Scientist: The target is a DUF2914 domain-containing protein, with this sequence: MNKIKLTTGLSMVAVLALGLGSPVLADEHGVYRAQFTTAVEEREPVDEIEELRNDHELVLFFTEFRDMEGHTLTHRWKHDGDVEAEVELTVGGPRWRTWSSKRLVPEWTGTWTVEVVDEDGDVHGSWSFEYIDQDEPPVVTDDNDGQDDNGGDY

The starting minibinder is: MIEILEINEAERYVEVRTEDGEIRRAYTDQLSDYENVTVFSRDDKYFVRLTGGNVIQTYRVEGLYPR

Structure prediction before any mutation:
Amino acid sequence: MNKIKLTTGLSMVAVLALGLGSPVLADEHGVYRAQFTTAVEEREPVDEIEELRNDHELVLFFTEFRDMEGHTLTHRWKHDGDVEAEVELTVGGPRWRTWSSKRLVPEWTGTWTVEVVDEDGDVHGSWSFEYIDQDEPPVVTDDNDGQDDNGGDY
Amino acid sequence: MIEILEINEAERYVEVRTEDGEIRRAYTDQLSDYENVTVFSRDDKYFVRLTGGNVIQTYRVEGLYPR
Repeated sequence: MNKIKLTTGLSMVAVLALGLGSPVLADEHGVYRAQFTTAVEEREPVDEIEELRNDHELVLFFTEFRDMEGHTLTHRWKHDGDVEAEVELTVGGPRWRTWSSKRLVPEWTGTWTVEVVDEDGDVHGSWSFEYIDQDEPPVVTDDNDGQDDNGGDY
Repeated sequence: MIEILEINEAERYVEVRTEDGEIRRAYTDQLSDYENVTVFSRDDKYFVRLTGGNVIQTYRVEGLYPR
């Protein structure tokens, strides 16, 4: 008897979600990788950022798609929940790296989000970074015991 | 009816007249790889859409402005 009956080990699903900390990491299909970065060189992101100080006026969103050749995926850029721009990208192969960029103005602080949306309107994932004032005093956070260069100690 | 008044590639905006008669702008990240510009509304906001280039791009009318 095949136990395809739903894999009712619901605790496994919860453990996977907790253990990975990244619910958007796909195994081998769909959105394989996605991240904000300050640059793309040789078709790879140079870093992965979760915040950006506002003396930097460009951010890129990098995605790698697997097994989505011929599909159109949209990078939907949002600021504090409002759609500001959308870039429709056609996947040209079985392992396809593509990215979009957003010019930023220092006054546009807050949460920037990109949703990856398919041609049916289904959201495949959502990623965010914080655009923060470079002159704002650092905020002490409980989830960072040390100083780091991500702007937590300024 | 919303009408396009100006497409300024150097300053990267599309200027429109909205239905209230006001003149408004959509600032773009790129305004050099397109063949057509259209205006539409979605969720009580206006957007411009650039088509015919390598990618299709959409920008909010009177959204965030570049400096």

Colleague: Nothing here is measured; the structures and the effects on binding are all computed predictions.

Scientist: Would the binder bind better or worse after L64F?

Colleague: Neither, it is predicted to be similar. The binder's loop residue L64 rests against target H79, E84, W108 and W112, with a backbone hydrogen bond to E84. Phenylalanine keeps only H79 and W108. Perhaps its larger ring makes up for the lost contacts. The starting design remains the template, the best design so far, on which each mutant is built.

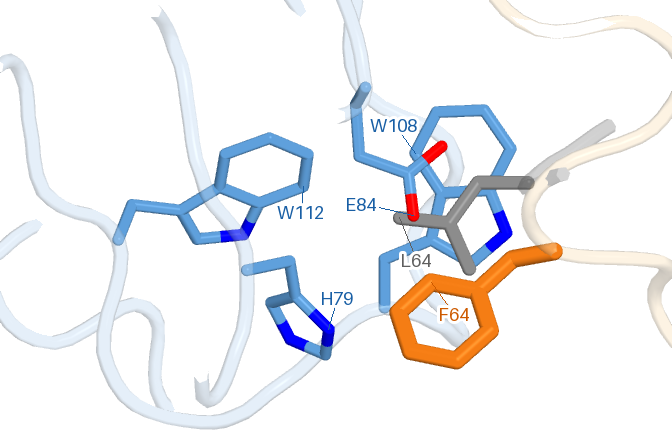
L64F is shown with the old side chain gray, the new one orange, and target H79, E84, W108 and W112 blue. Each close-up shows one of several predicted models, with close polar atoms joined by dashes; some don't hold up in repeat predictions, and the text doesn't count them.

Scientist: Is Y59D together with R67L bad news for binding?

Colleague: Yes, predicted binding suffers badly, and the mutant cannot be placed reliably on the target. Binder Y59, in strand 6, lies against target A85, while loop residue R67 has no stable contact. I suspect aspartate both removes packing and brings negative charge near target E84 and E86, but the two substitutions can't be separated. Neither is kept.

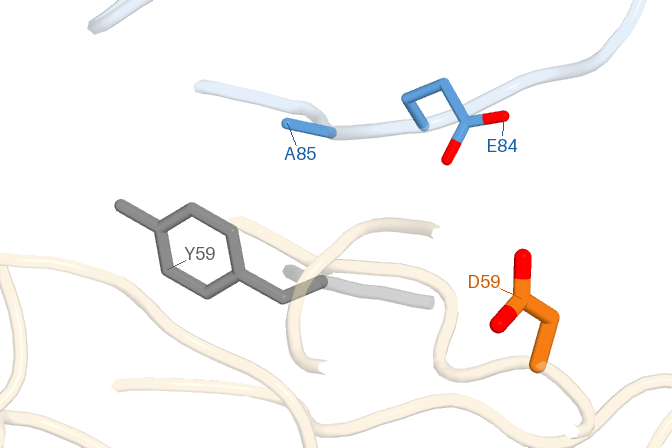
Y59D is shown near target E84 and A85, with the mutant laid onto the earlier pose.

Scientist: Is I56N something I'd regret ordering?

Colleague: Probably; modelled binding gets worse. Binder I56, in strand 6, pairs its backbone with target E88 and leans against it. Asparagine preserves both contacts and adds a hydrogen bond to E88, while packing on target V87 passes from binder V55 to Q57. Isoleucine favors strands more than asparagine does, which may outweigh the extra bond. I56 stays.

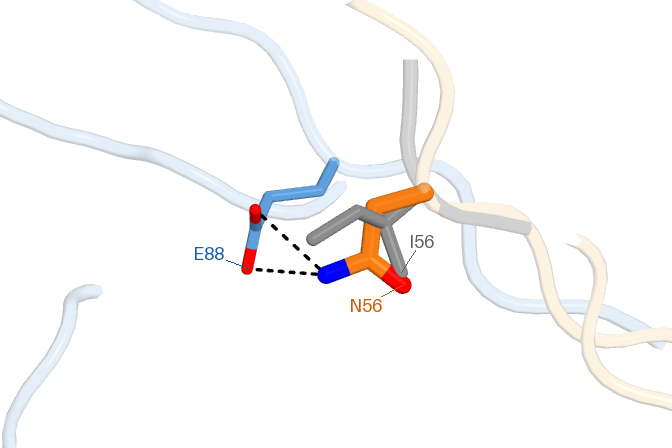
I56N is shown beside target E88.

Scientist: Would binding be better or worse after Y59H?

Colleague: Much worse, by the prediction. Histidine still touches target A85, but the binder shifts: its R12 leaves target R103, and its D29 loses both packing and a salt bridge with target K102. Tyrosine's larger ring may set the angle at which the binder sits, so the template keeps it.

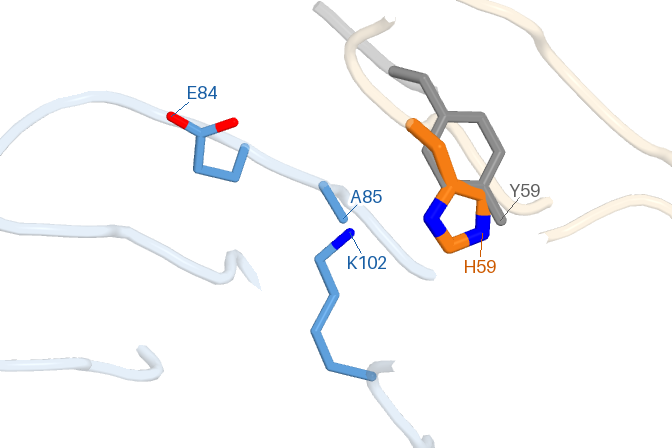
Y59H is shown with target E84, A85 and K102.

Scientist: Real talk, is R42K bad news?

Colleague: Yes, binding is expected to suffer. From binder strand 4, R42 forms a salt bridge with target E86, despite lying near the positive target R76. Lysine carries the same charge yet holds no lasting contact. The bridge probably needs arginine's reach and broad guanidinium group. R42 stays.

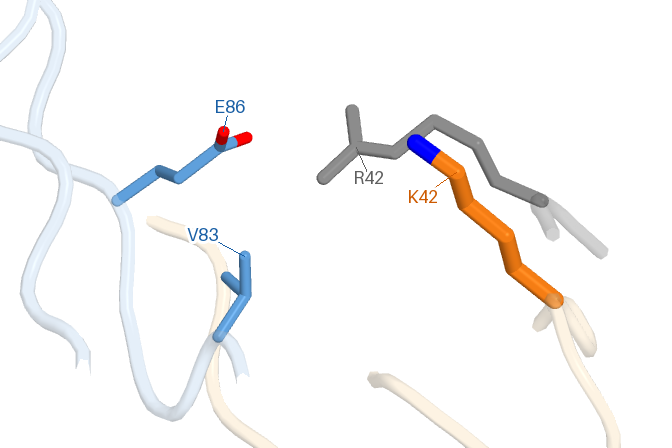
R42K is shown with target V83 and E86.

Scientist: Would I regret ordering L64T with Y65L?

Colleague: Probably; predicted binding falls sharply. Binder L64 normally nestles among target H79, E84, W108 and W112, and binder Y65 makes a backbone hydrogen bond to W108. Both replacements disengage. Binder V55 also leaves target V87, though binder K45 now touches target D82. This aromatic patch seems to want bulky hydrophobic partners, but I can't blame either substitution alone. Both are dropped.

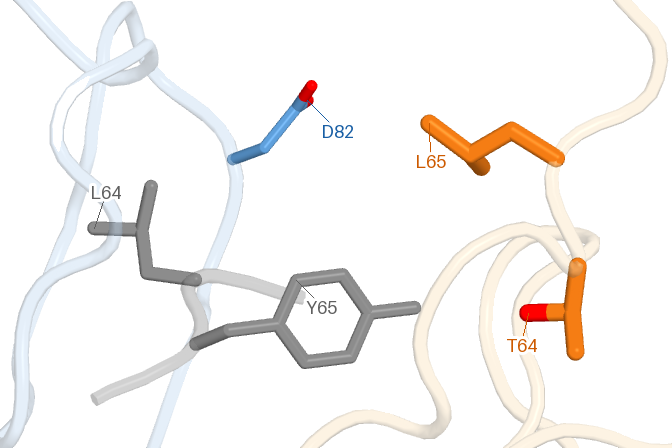
L64T and Y65L are shown with target D82, with the old binder laid onto the new pose.

Scientist: Does the binder do better or worse with S32P?

Colleague: Worse, in the model. Neither residue at this loop position steadily touches the target, but binder V55 loses its contact with target V87. Proline may constrain the loop awkwardly, though the contacts don't establish a cause. S32 stays.

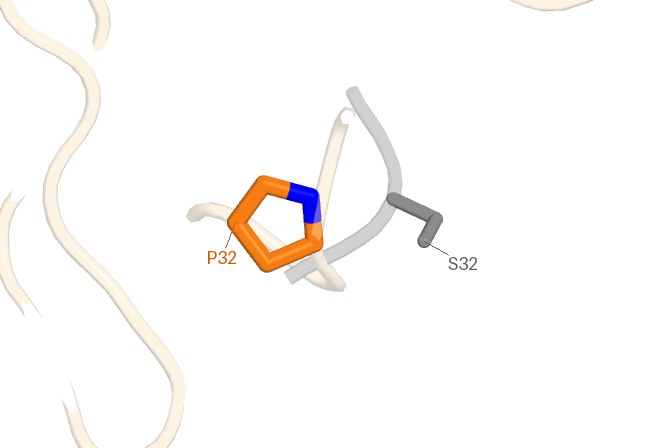
S32P is shown with no target residue close enough to draw.

Scientist: Is R12G bad news for binding?

Colleague: Yes, the predicted loss is large, and no dependable bound arrangement emerges. R12, in binder strand 2, lies against target R103. Arginines can stack their flat ends despite sharing a charge. Glycine removes that surface and may also loosen the strand. The template keeps R12.

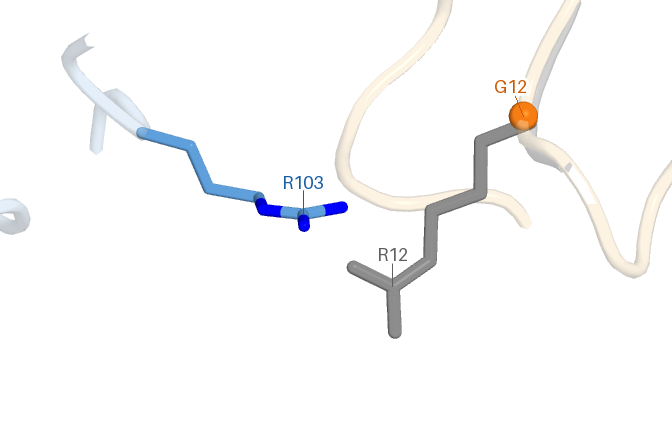
R12G is shown beside target R103, with the mutant laid onto the earlier pose.

Scientist: Is T58F an order I'd regret?

Colleague: Probably; computed binding is far worse. Binder T58 pairs backbone to backbone with target E86, midway along the contact made by strand 6. With phenylalanine, the docking becomes uncertain. A small, branched threonine suits a strand, whereas a big ring might crowd the pairing. T58 stays.

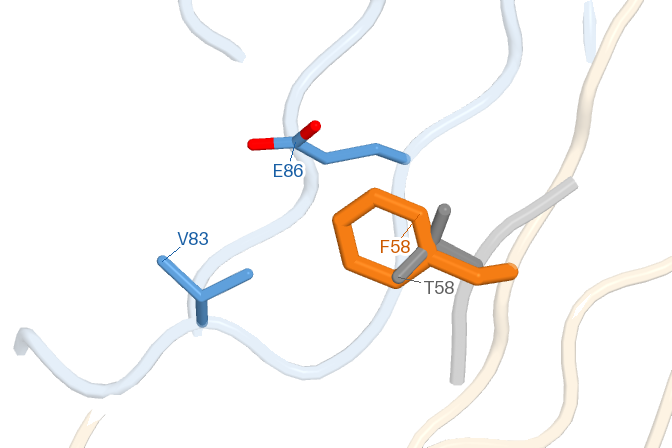
T58F is shown with target V83 and E86.

Scientist: Would the binder bind better or worse after E9K?

Colleague: Better, according to the prediction. This binder loop position has no persistent target contact before or after, so contacts don't explain it. The target is acidic overall, and swapping a negative charge for a positive one may help at a distance. E9K joins the template.

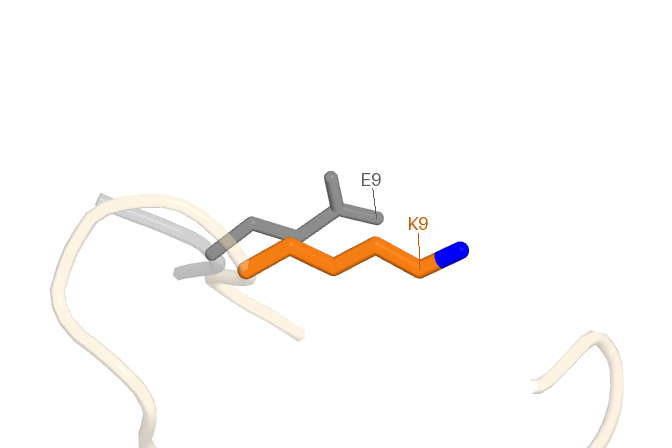
E9K is shown with the old binder laid onto the new pose and no target residue close enough to draw.

Scientist: Does D43G spell trouble for binding?

Colleague: Yes, modelled binding suffers greatly. Neither aspartate nor glycine in this loop engages the target, yet the binder moves. Its Y27 meets target R103, and its Q30 and Q57 meet target V87, while its R49 loses a salt bridge with target E88. Aspartate may hold the loop in a shape that flexible glycine cannot. D43 stays.

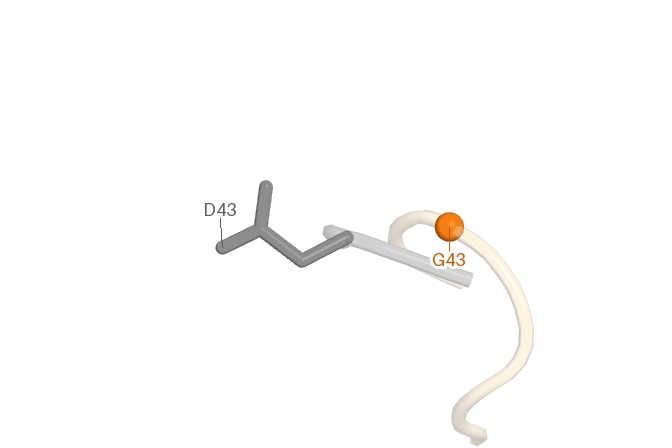
D43G is shown with no target residue near enough to draw.

Scientist: Would I regret ordering L31E plus L50F?

Colleague: No, the pair improves predicted binding. Binder position 31 is in a loop and 50 is in strand 5, and neither has a steady target contact in either version. However, binder Q30 gains packing against target V87. The substitutions may reposition that loop indirectly, though neither can take the credit alone. Both join E9K in the template.

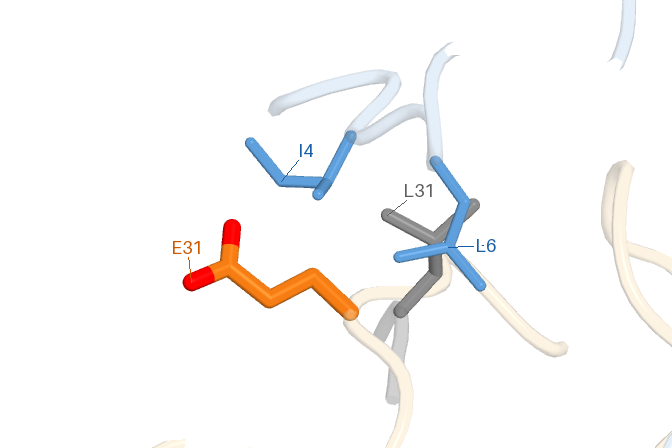
L31E is shown with target I4 and L6, with the old binder laid onto the new pose.

Scientist: Is binding better or worse after Q30A?

Colleague: Worse, as modelled. In this template, the binder's loop residue Q30 touches target V87, S100 and S101, and hydrogen-bonds to S101, including its backbone. Alanine, short and nonpolar, loses all of that. Binder D29 gains a salt bridge with target R103 and binder Q57 reaches V87, apparently without making up the difference. Q30 stays.

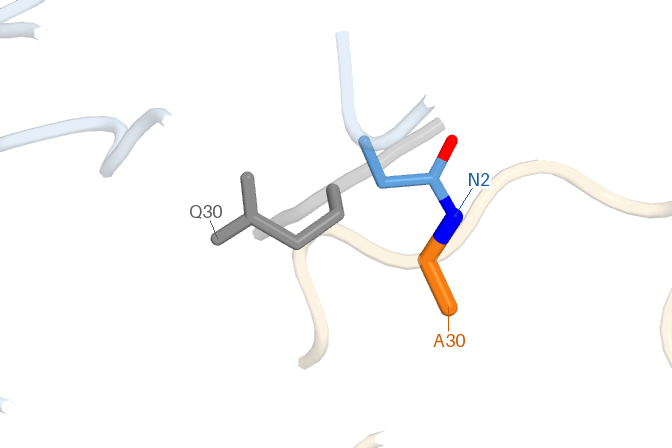
Q30A is shown with target N2, with the old binder laid onto the new pose.

Scientist: Frankly, is D29L with R60L bad news?

Colleague: Yes, predicted binding drops steeply. The binder's loop residue D29 forms a salt bridge with target K102 and hydrogen bonds with target S101 and R103; leucine loses them all. In binder strand 6, L60 keeps backbone pairing and packing with target E84 but cannot form arginine's salt bridge. Binder Q30 also stops packing against target V87 and S100, although binder K45 gains a bridge to target D82. Losing complementary charges is a plausible cause, with each substitution's share unknown. Neither is kept.

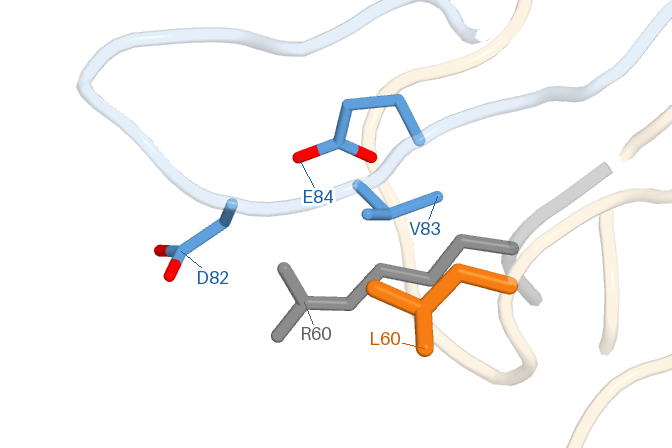
R60L is shown with target D82, V83 and E84.

Scientist: Is R12Y with S32W something I'd regret ordering?

Colleague: Probably; binding is expected to be much worse. Binder Y12 still lies against target R103, without the like charge, and binder W32, like serine, finds no stable partner. Yet binder D29 loses packing with R103, and binder Q30 with target V87 and S100. Tryptophan might distort their loop, or tyrosine might sit differently against R103. The template is unchanged.

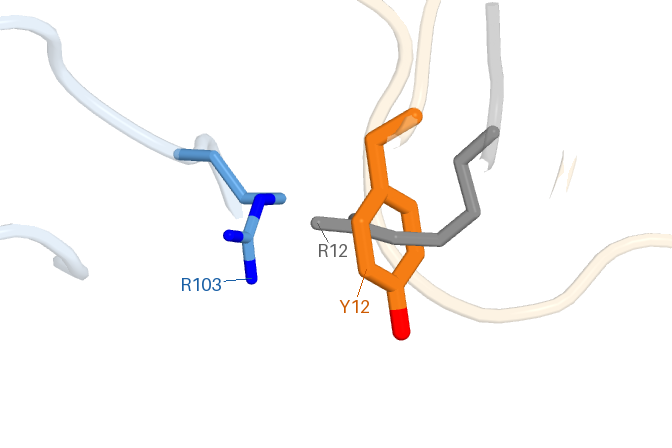
R12Y is shown beside target R103, with the old binder laid onto the new pose.

Scientist: Would the binder bind better or worse after I56Y?

Colleague: Far worse, in the prediction. Tyrosine retains isoleucine's backbone pairing and packing with target E88. Binder D29 even gains a salt bridge with target R103, and binder K45 touches target D82, so the contacts don't account for the loss. Together with I56N, this suggests the strand prefers isoleucine's compact, branched shape. I56 stays.

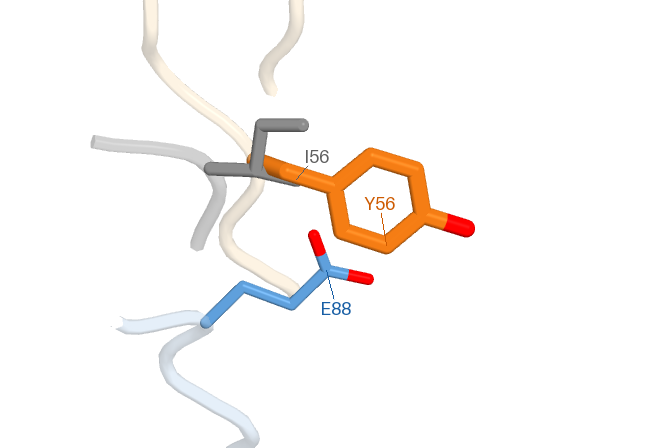
I56Y is shown beside target E88.

Scientist: Which design comes out best overall?

Colleague: The one carrying E9K, L31E and L50F, which has a confidently modelled interface and is predicted to bind far better than the start: MIEILEINKAERYVEVRTEDGEIRRAYTDQESDYENVTVFSRDDKYFVRFTGGNVIQTYRVEGLYPR

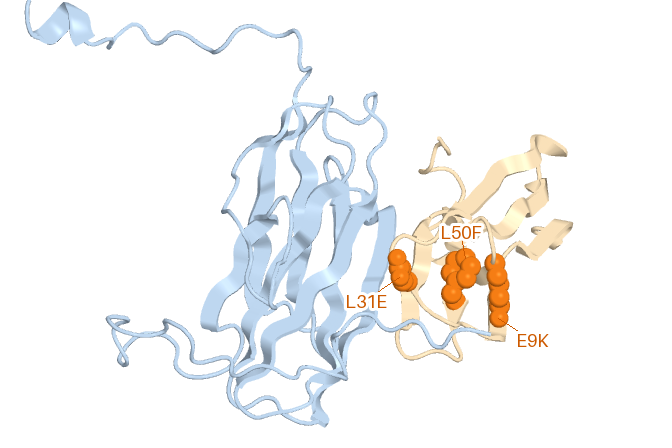
The final complex is shown with the target pale blue, the binder pale orange, and the E9K, L31E and L50F side chains as orange spheres.

Scientist: So what does this target want from a binder?

Colleague: The predictions favor a strand paired with its acidic edge, with binder I56, T58 and R60 opposite target E88, E86 and E84. They prefer compact, branched side chains at 56 and 58, and tyrosine at 59 against target A85, while binder F47 covers target V83. Binder arginines 42, 49 and 60 supply salt bridges to those glutamates, and lysine is a poorer fit at 42.

Beside that edge, they favor binder D29 facing target K102, Q30 hydrogen-bonding to target S101, and R12 against target R103. Target W108 appears to want bulky partners, with leucine or phenylalanine at binder position 64, alongside Y65.

They argue against large rings at binder positions 56 and 58, glycine at 12 or 43, and proline at 32. The favored changes, K9 and the E31 and F50 pair, make no steady target contact, so the predictions support preserving the contact residues while tuning the charge and framework around them.